# Mutating a nanobody against a DUF6891 domain-containing protein

The nanobody covers a mixed surface on a DUF6891 domain-containing protein from Streptomycetaceae: helical segments, neighbouring strands and a glutamate-rich stretch. All structures and outcomes here are computed predictions, untested by experiment.

Target: MTQDTDTALSPDVLLEARERARELIRCGFQEPDEIAESLVEVLDDQGLTQEEAERIVAPLWTERLAEQAHWPETTDVDRLMDAFDLLEDQGIVAAMDFTCCAGCGYAEIGGEADEDSRGFVFFHQQDTEAAAAGRGLMLRYGAFSTGEAPGGETDGESDAESDAESEEAAGRRTAEIGRTVVAALEAVGLPVEWNGSPRTAIRVAPLEWLNRLPE

Starting nanobody: QVQLVESGGGLVQAGGSLRLSCAASGRTDILETMGWFRQAPGKEREFVAAILLDSGSTYYADSVKGRFTISRDNAKNTVYLQMNSLKPEDTAVYYCAASRSPYVGFLDEVYDYWGQGTQVTVSS

This is the structural model for those sequences.
Amino acid sequence: MTQDTDTALSPDVLLEARERARELIRCGFQEPDEIAESLVEVLDDQGLTQEEAERIVAPLWTERLAEQAHWPETTDVDRLMDAFDLLEDQGIVAAMDFTCCAGCGYAEIGGEADEDSRGFVFFHQQDTEAAAAGRGLMLRYGAFSTGEAPGGETDGESDAESDAESEEAAGRRTAEIGRTVVAALEAVGLPVEWNGSPRTAIRVAPLEWLNRLPE
Amino acid sequence: QVQLVESGGGLVQAGGSLRLSCAASGRTDILETMGWFRQAPGKEREFVAAILLDSGSTYYADSVKGRFTISRDNAKNTVYLQMNSLKPEDTAVYYCAASRSPYVGFLDEVYDYWGQGTQVTVSS
């Protein structure tokens, strides 16, 4: 019989919870109760309750606040936020810590767009975790299509020659968005690795991930 | 949740034709895009063609444009790839792929669902 609420958590569960909480705190996007919820999602079948998770998070949160009091006035993450603001001004939907993974991000980023949006850039939660672990930040980007049908059929059947966009043409539009993203990052002083290919993500590295906790 | 099953692969002489089919089943109502990728031995998987399921708009890799035609039958939840004027360099495993996103990307991380693949071999 594993323990219930009236026995102490195993030392292994406590260690895992603390290590995961530190990881999420370093990412810097979640509030304490959200972090606690994330811990419970992973560890509930091992006896971790929301109340216990909140008690684990609280001292780690305080420790992080004390650490960030010594950070520079402007961090690399502040510069990243400035770059994303510049991109929004240029009609690029720019979303941070957006969804859990690349597939979800691509599926959902269109919901953040309006009819004037040219394209998008985002990094997802797993990209944030990699950046917070010192592995640099991967950015996902693309061009929104203006060739979408307005709805309903207009001319009967699609003709590959009249309606098709080649991979190279779509790639050129995606590469233009990529160049715009790189220009914004460089304008705020961030180092960028990108080979110019629309088939590769943009990497910001080196990047010191000092993201101030939400308050 | 969504399963994709390819059929129609095989061996064909250069200049010949094949038609691939991909039937989707399960939660097909969430799908916005279906398409085809291919992978030759020792190479990375590459985009071939895609179709937006609502509009019917089509997209092609330049290497296949004019020779391949993607089409759909929404009543059967099936997409097809008609491959004409086949060349030995078209030899690959062809994968059906599907996405919840209306963004037609040529990176495989855009596509959430994948078939097991069907072999196409074009002899010279």
């Amino acid at each position: 019989m594993t323990q219930d609420t009236d026995t102490a958590l195993s030392p292994d569960v406590l260690l895992e919870a603390r290590e995961r909480a530190r990881e999420l705190i370093r990412c810097g996007f979640q509030e304490p109760d959200e972090i606690a919820e994330s811990l419970v999602e992973v560890l509930d079948d091992q006896g971790l309750t929301q109340e216990e998770a909140e008690r684990i998070v609280a001292p780690l949160w305080t420790e992080r606040l004390a650490e960030q009091a010594h950070w520079p006035e402007t961090t690399d993450v502040d510069r990243l936020m400035d770059a994303f603001d510049l991109l929004e001004d240029q009609g690029i939907v720019a979303a941070m810590d957006f969804t859990c993974c690349a597939g979800c991000g691509y599926a959902e980023i269109g919901g953040e767009a309006d009819e004037d949006s040219r394209g998008f850039v985002f990094f997802h939660q797993q990209d944030t975790e990699a950046a917070a672990a010192g592995r640099g930040l991967m950015l996902r980007y693309g061009a929104f299509s203006t060739g979408e049908a307005p709805g309903g059929e207009t001319d009967g059947e699609s003709d590959a020659e009249s309606d098709a966009e080649s991979e190279e043409a779509a790639g050129r539009r995606t590469a233009e968005i990529g160049r715009t993203v790189v220009a914004a990052l460089e304008a705020v002083g961030l180092p960028v690795e990108w080979n110019g290919s629309p088939r590769t993500a943009i990497r910001v590295a080196p990047l010191e991930w000092l993201n101030r906790l939400p308050e | 949740q969504v399963q994709l099953v390819e059929s129609g692969g095989g061996l064909v002489q250069a200049g010949g034709s094949l038609r691939l089919s991909c039937a989707a089943s399960g939660r097909t109502d969430i799908l916005e895009t279906m398409g085809w990728f291919r992978q030759a031995p020792g190479k990375e998987r590459e985009f071939v063609a895609a179709i937006l399921l609502d509009s019917g708009s089509t997209y092609y890799a330049d290497s296949v444009k004019g020779r391949f035609t993607i089409s759909r039958d929404n009543a059967k939840n099936t997409v097809y790839l008609q491959m004409n004027s086949l060349k030995p360099e078209d030899t690959a495993v062809y994968y059906c792929a599907a996405s919840r996103s209306p963004y037609v990307g040529f990176l495989d991380e855009v596509y959430d669902y994948w078939g097991q693949g069907t072999q196409v071999t074009v002899s010279s």

Numbering is sequential along each chain, with no antibody scheme. The binder's CDR3 lies across target Tyr106, Phe120 and Arg140 and reaches Pro198 and Arg199. CDR2 and the adjoining framework pair their backbone with target Glu165 and Glu167. The starting design is the initial lead, and each candidate is made from and compared with the current lead.

## 1. T58I and F106D

Binder Thr58, in CDR2, shares a backbone hydrogen bond with target Glu165, while Phe106, in CDR3, rests against target Glu167, Pro198 and Arg199. The pair is predicted to be very harmful, and no reliable pose emerges. Aspartate probably gives up ring packing and brings negative charge near Glu167, though T58I may contribute.

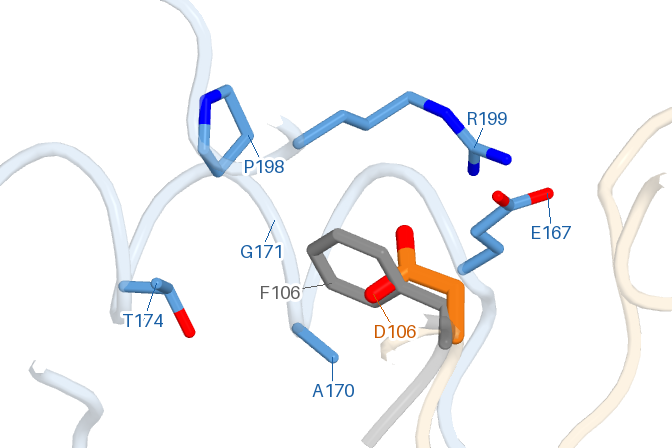
F106D overlaid on the earlier pose near target Glu167, Pro198 and Arg199, with the old side chain gray, the new one orange and target residues blue. Each close-up shows one of several predicted models, with close polar atoms joined by dashes; the text goes by what most predictions agree on, which may be fewer bonds.

## 2. G56E and T58F

In CDR2, Gly56 grazes target Ser158, and Thr58 pairs with the backbone of target Glu165. This candidate is predicted to bind more weakly, and its placement is uncertain. Glutamate may be unwelcome beside an acidic stretch, or phenylalanine may disturb the backbone pairing.

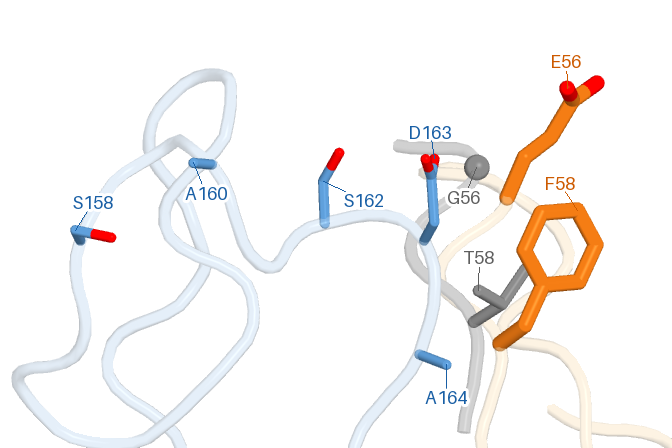
G56E and T58F with target Ser158, Asp163 and Ala164.

## 3. Y103N and D112N

In CDR3, Tyr103 lies against target Tyr106, Phe120 and Gly142, and Asp112 just reaches target Gly103. Together the mutations are predicted to be harmful, leaving no dependable pose. Trading a broad ring for a small amide on an aromatic patch is the likelier cause, but it is not tested alone.

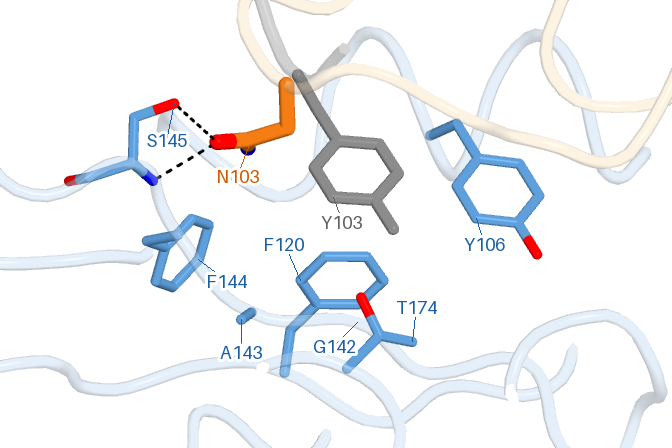
Y103N with target Tyr106, Phe120 and Gly142.

## 4. F106Y

This mutation adds a hydroxyl to binder Phe106, which contacts target Glu167, Pro198 and Arg199. The candidate is predicted to bind much more tightly and becomes the current lead.

The pose shifts. The tyrosine sits against target Glu167, Ala170, Gly171 and Arg199 and forms a hydrogen bond with Thr174. The gain belongs to this mutation and may reflect the new bond, better seating of the ring against the helix, or both.

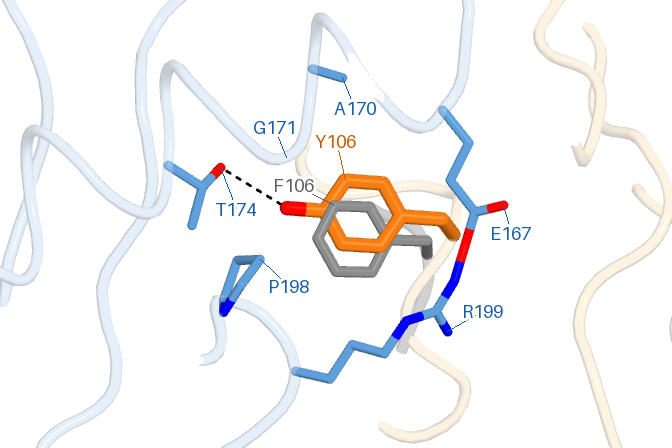
F106Y with target Glu167, Ala170, Gly171, Thr174 and Arg199.

## 5. V104I and L107F

In CDR3, Val104 touches target Tyr106, and Leu107 leans on target Arg199. The prediction is for much weaker binding, with no trustworthy pose. Both replacements are hydrophobic but larger, so either could crowd a closely fitted loop.

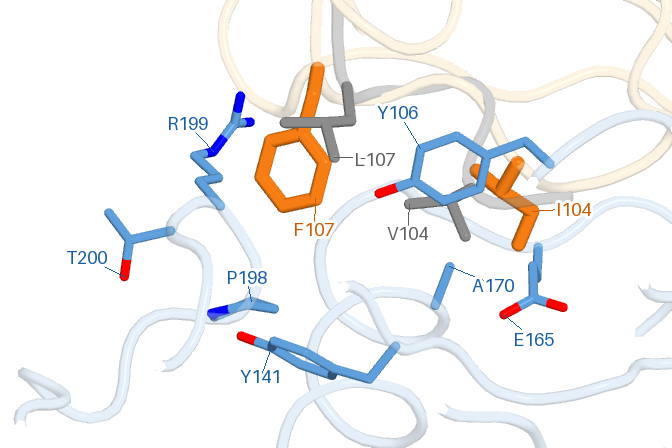
V104I and L107F overlaid on the earlier pose near target Tyr106 and Arg199.

## 6. Y59Q and V104I

Tyr59, in CDR2, rests on target Ala170, and binder Val104 meets target Tyr106. These mutations are predicted to be strongly harmful, and the binder finds no settled position. Glutamine may cover Ala170 less well than a flat ring, but V104I was also in the previous candidate and could be responsible.

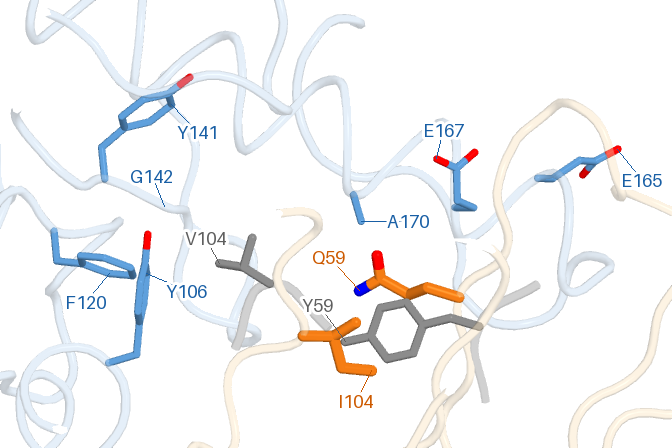
Y59Q and V104I with target Tyr106, Glu165 and Ala170.

## 7. Y59L and L107F

Binder Tyr59 and Leu107 contact target Ala170 and Arg199, respectively. Again, predicted binding is far weaker and the pose unresolved. Leucine may be a poor substitute for the ring, or phenylalanine too bulky beside Arg199. The overlapping pairs in candidates 5 to 7 isolate no single cause.

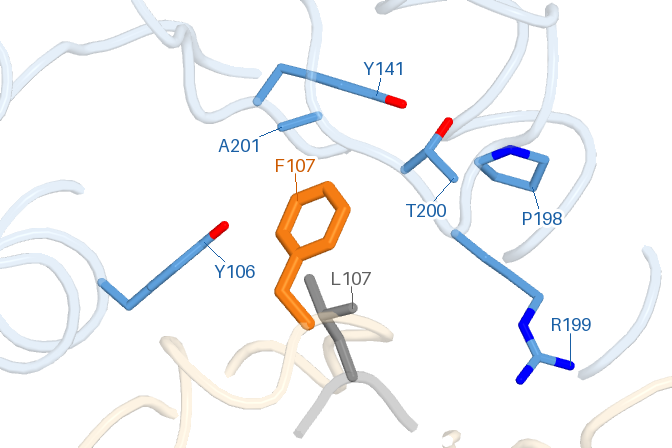
L107F with target Tyr106, Pro198 and Arg199.

## 8. Y59M and Y106N

Binder Tyr59 covers target Ala170. Binder Tyr106 lies along target Glu167, Ala170, Gly171 and Arg199 and hydrogen-bonds to Thr174. Replacing both is predicted to be very harmful, and no convincing complex forms. Two neighbouring rings leave the same helix, and asparagine, though polar, is probably too short to reproduce the tyrosine's contacts.

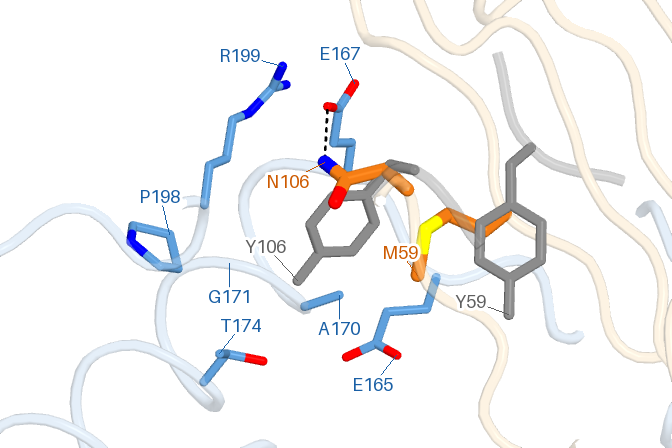
Y59M and Y106N with target Glu167, Ala170, Thr174 and Arg199.

## 9. E32A and D112E

Glu32, in CDR1, has no lasting contact with the target, and Asp112, in CDR3, only brushes target Gly103. The pair is predicted to be helpful, and both mutations enter the current lead.

Ala32 also makes no steady contact. The longer Glu112 now packs against target Gly103, and binder Glu109 gains packing with target Arg140. The extra reach may help, as may removing an acid from a binder facing an acidic target, but the two effects cannot be separated.

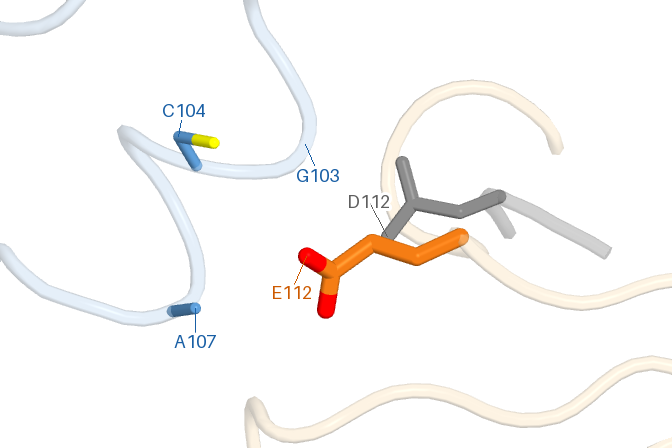
D112E with target Gly103, Cys104 and Ala107.

## 10. Y106R and E109K

Binder Tyr106 contacts target Glu167, Gly171, Pro198 and Arg199 and bonds to Thr174. Binder Glu109 touches target Ala102, hydrogen-bonds to target Tyr106 and forms a salt bridge with Arg140. This candidate is predicted to bind far more weakly and lacks a credible pose. Each new positive charge would lie near a target arginine, and lysine cannot keep the salt bridge, so repulsion is a plausible cause.

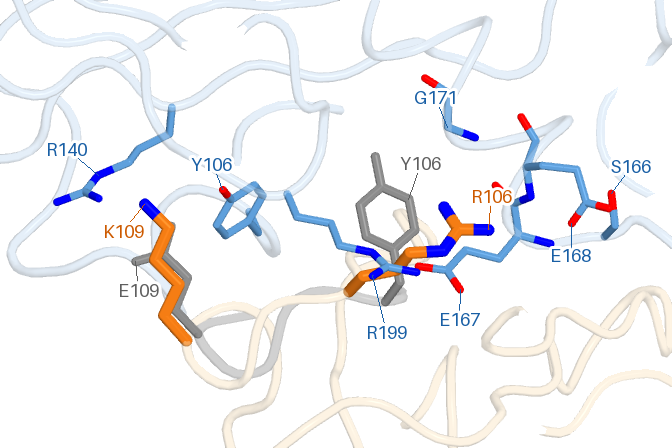
Y106R and E109K overlaid on the earlier pose near target Arg140, Glu167 and Arg199.

## 11. R100N and S101M

In CDR3, Arg100 rests on target Ala107, while Ser101 touches target Tyr106 and hydrogen-bonds to its backbone. The change is predicted to be severely harmful, with no clear binding pose. Methionine lacks serine's hydroxyl and needs more room, and asparagine may fall short of Ala107.

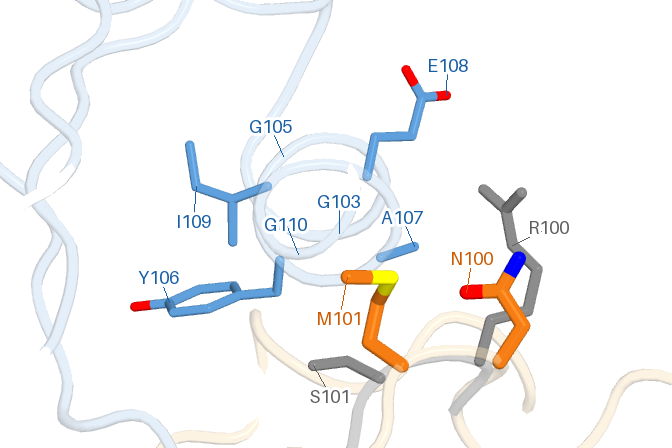
R100N and S101M overlaid on the earlier pose near target Tyr106 and Ala107.

## 12. G105P and Y106F

Binder Gly105 makes no persistent target contact. Its neighbour Tyr106 packs with target Glu167, Gly171, Pro198 and Arg199 and bonds to Thr174. Tighter binding is predicted, and the current lead takes on both mutations.

Pro105 has no steady contact either. Phe106 loses the hydrogen bond but packs against all those residues, Thr174 included, plus Ala170. Binder Glu109 loses its added packing with target Arg140. Tyrosine outperformed phenylalanine in candidate 4, so context seems to matter: proline may stiffen CDR3 and seat the ring without a hydroxyl, although G105P is not tested alone.

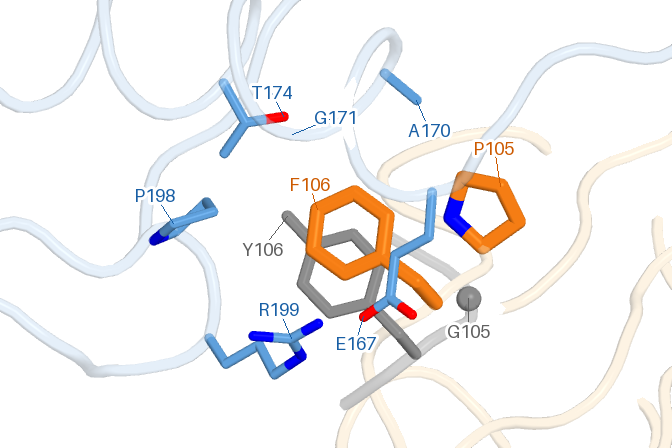
G105P and Y106F with target Glu167, Ala170, Thr174, Pro198 and Arg199.

## 13. T58W and F106H

Binder Thr58 pairs with the backbone of target Glu165, and Phe106 fills the site between the target's Glu167–Thr174 helix and Pro198–Arg199 loop. These mutations are predicted to be very harmful.

Trp58 only skims target Ala164 and Glu165, and His106 makes just slight contact with its site. Binder Tyr60 loses a backbone bond to Glu165, and binder Lys65 leaves target Ser166. Tryptophan may pry the paired backbones apart, while the smaller, more polar histidine probably packs less well.

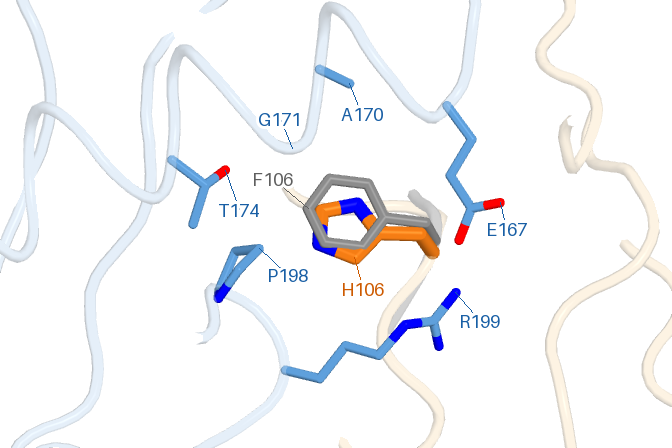
F106H with target Glu167, Thr174, Pro198 and Arg199.

## 14. Y59F

Binder Tyr59 lies against target Glu165 and Ala170. Removing its hydroxyl is predicted to be harmless but no real gain, so the current lead stands. Phe59 keeps both contacts and adds target Thr146, suggesting that the ring does the work here.

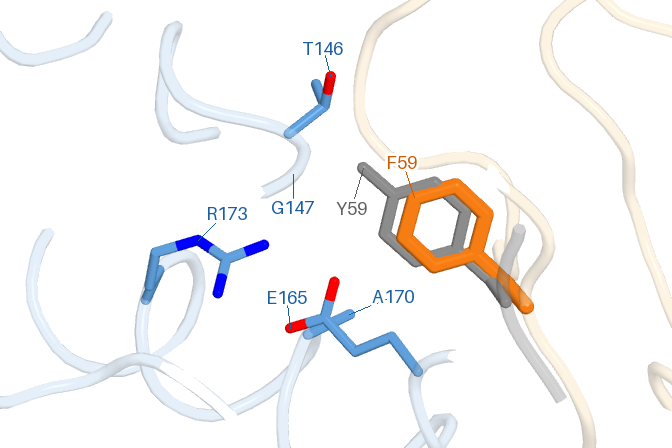
Y59F with target Thr146, Glu165 and Ala170.

## 15. Y59N and R100I

Binder Tyr59 covers target Glu165 and Ala170, and binder Arg100 touches target Ala107. Predicted binding is much weaker. Ile100 still packs against Ala107, whereas Asn59 only grazes Glu165, Ser166 and Ala170. This points toward the lost ring, though losing arginine's charge may also matter.

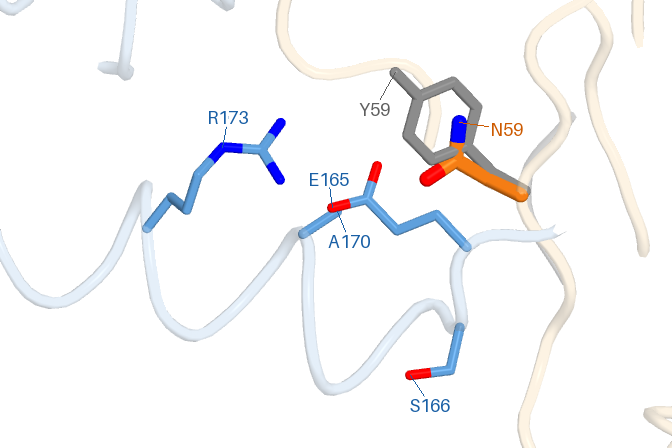
Y59N with target Glu165, Ser166 and Ala170.

## 16. S55P and V110I

Ser55, in CDR2, touches target Ala149, and Val110, in CDR3, rests on target Tyr106. Predicted binding is essentially unchanged, and neither mutation is carried forward. Pro55 has no steady contact, Ile110 stays on target Tyr106, and binder Leu107 now reaches that ring too. The changes may be individually minor or may offset each other.

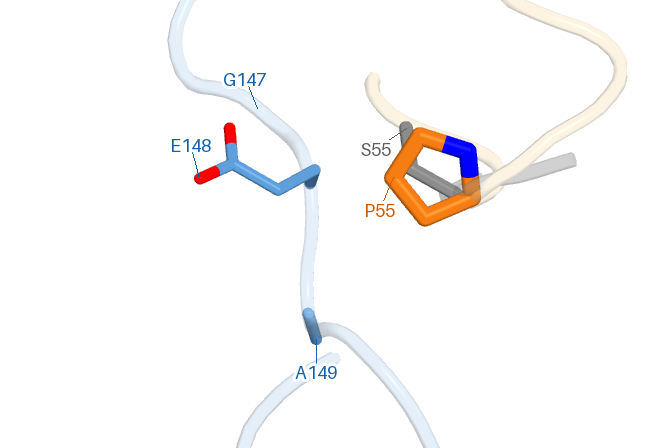
S55P with target Gly147, Glu148 and Ala149.

## What the predictions favor against this target

The best design is candidate 12, which differs from the start by E32A, G105P and D112E, with position 106 back at phenylalanine. It is predicted to bind much more tightly than the start, with a confidently modelled interface.

Final nanobody: QVQLVESGGGLVQAGGSLRLSCAASGRTDILATMGWFRQAPGKEREFVAAILLDSGSTYYADSVKGRFTISRDNAKNTVYLQMNSLKPEDTAVYYCAASRSPYVPFLDEVYEYWGQGTQVTVSS

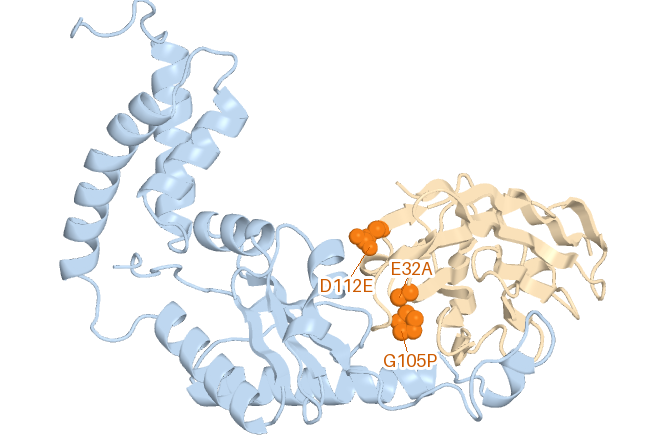
The final complex, with the target pale blue, the binder pale orange and side chains that differ from the start as orange spheres.

The predictions favor aromatic rings at three binder positions. Position 106 takes tyrosine or, alongside Pro105, phenylalanine, between the target's Glu167–Thr174 helix and Pro198–Arg199 loop. Position 59 takes either ring against target Glu165 and Ala170. Tyr103 covers target Ile109, Gly110, Phe120 and Phe144 in the final model.

Around these rings, the favored designs keep binder Glu109 paired with target Arg140, a small Ser101 bonded to the backbone of target Tyr106, and Thr58 and Tyr60 paired with the backbone of the acidic stretch. Glutamate at binder position 112 reaches target Gly103.

The changes to avoid are inferred from paired mutations, so each is tentative: non-aromatic residues at binder positions 59 and 103, charged or smaller polar ones at 106, positive charge at 109, replacement of Arg100, and extra bulk at 58, 101, 104 or 107.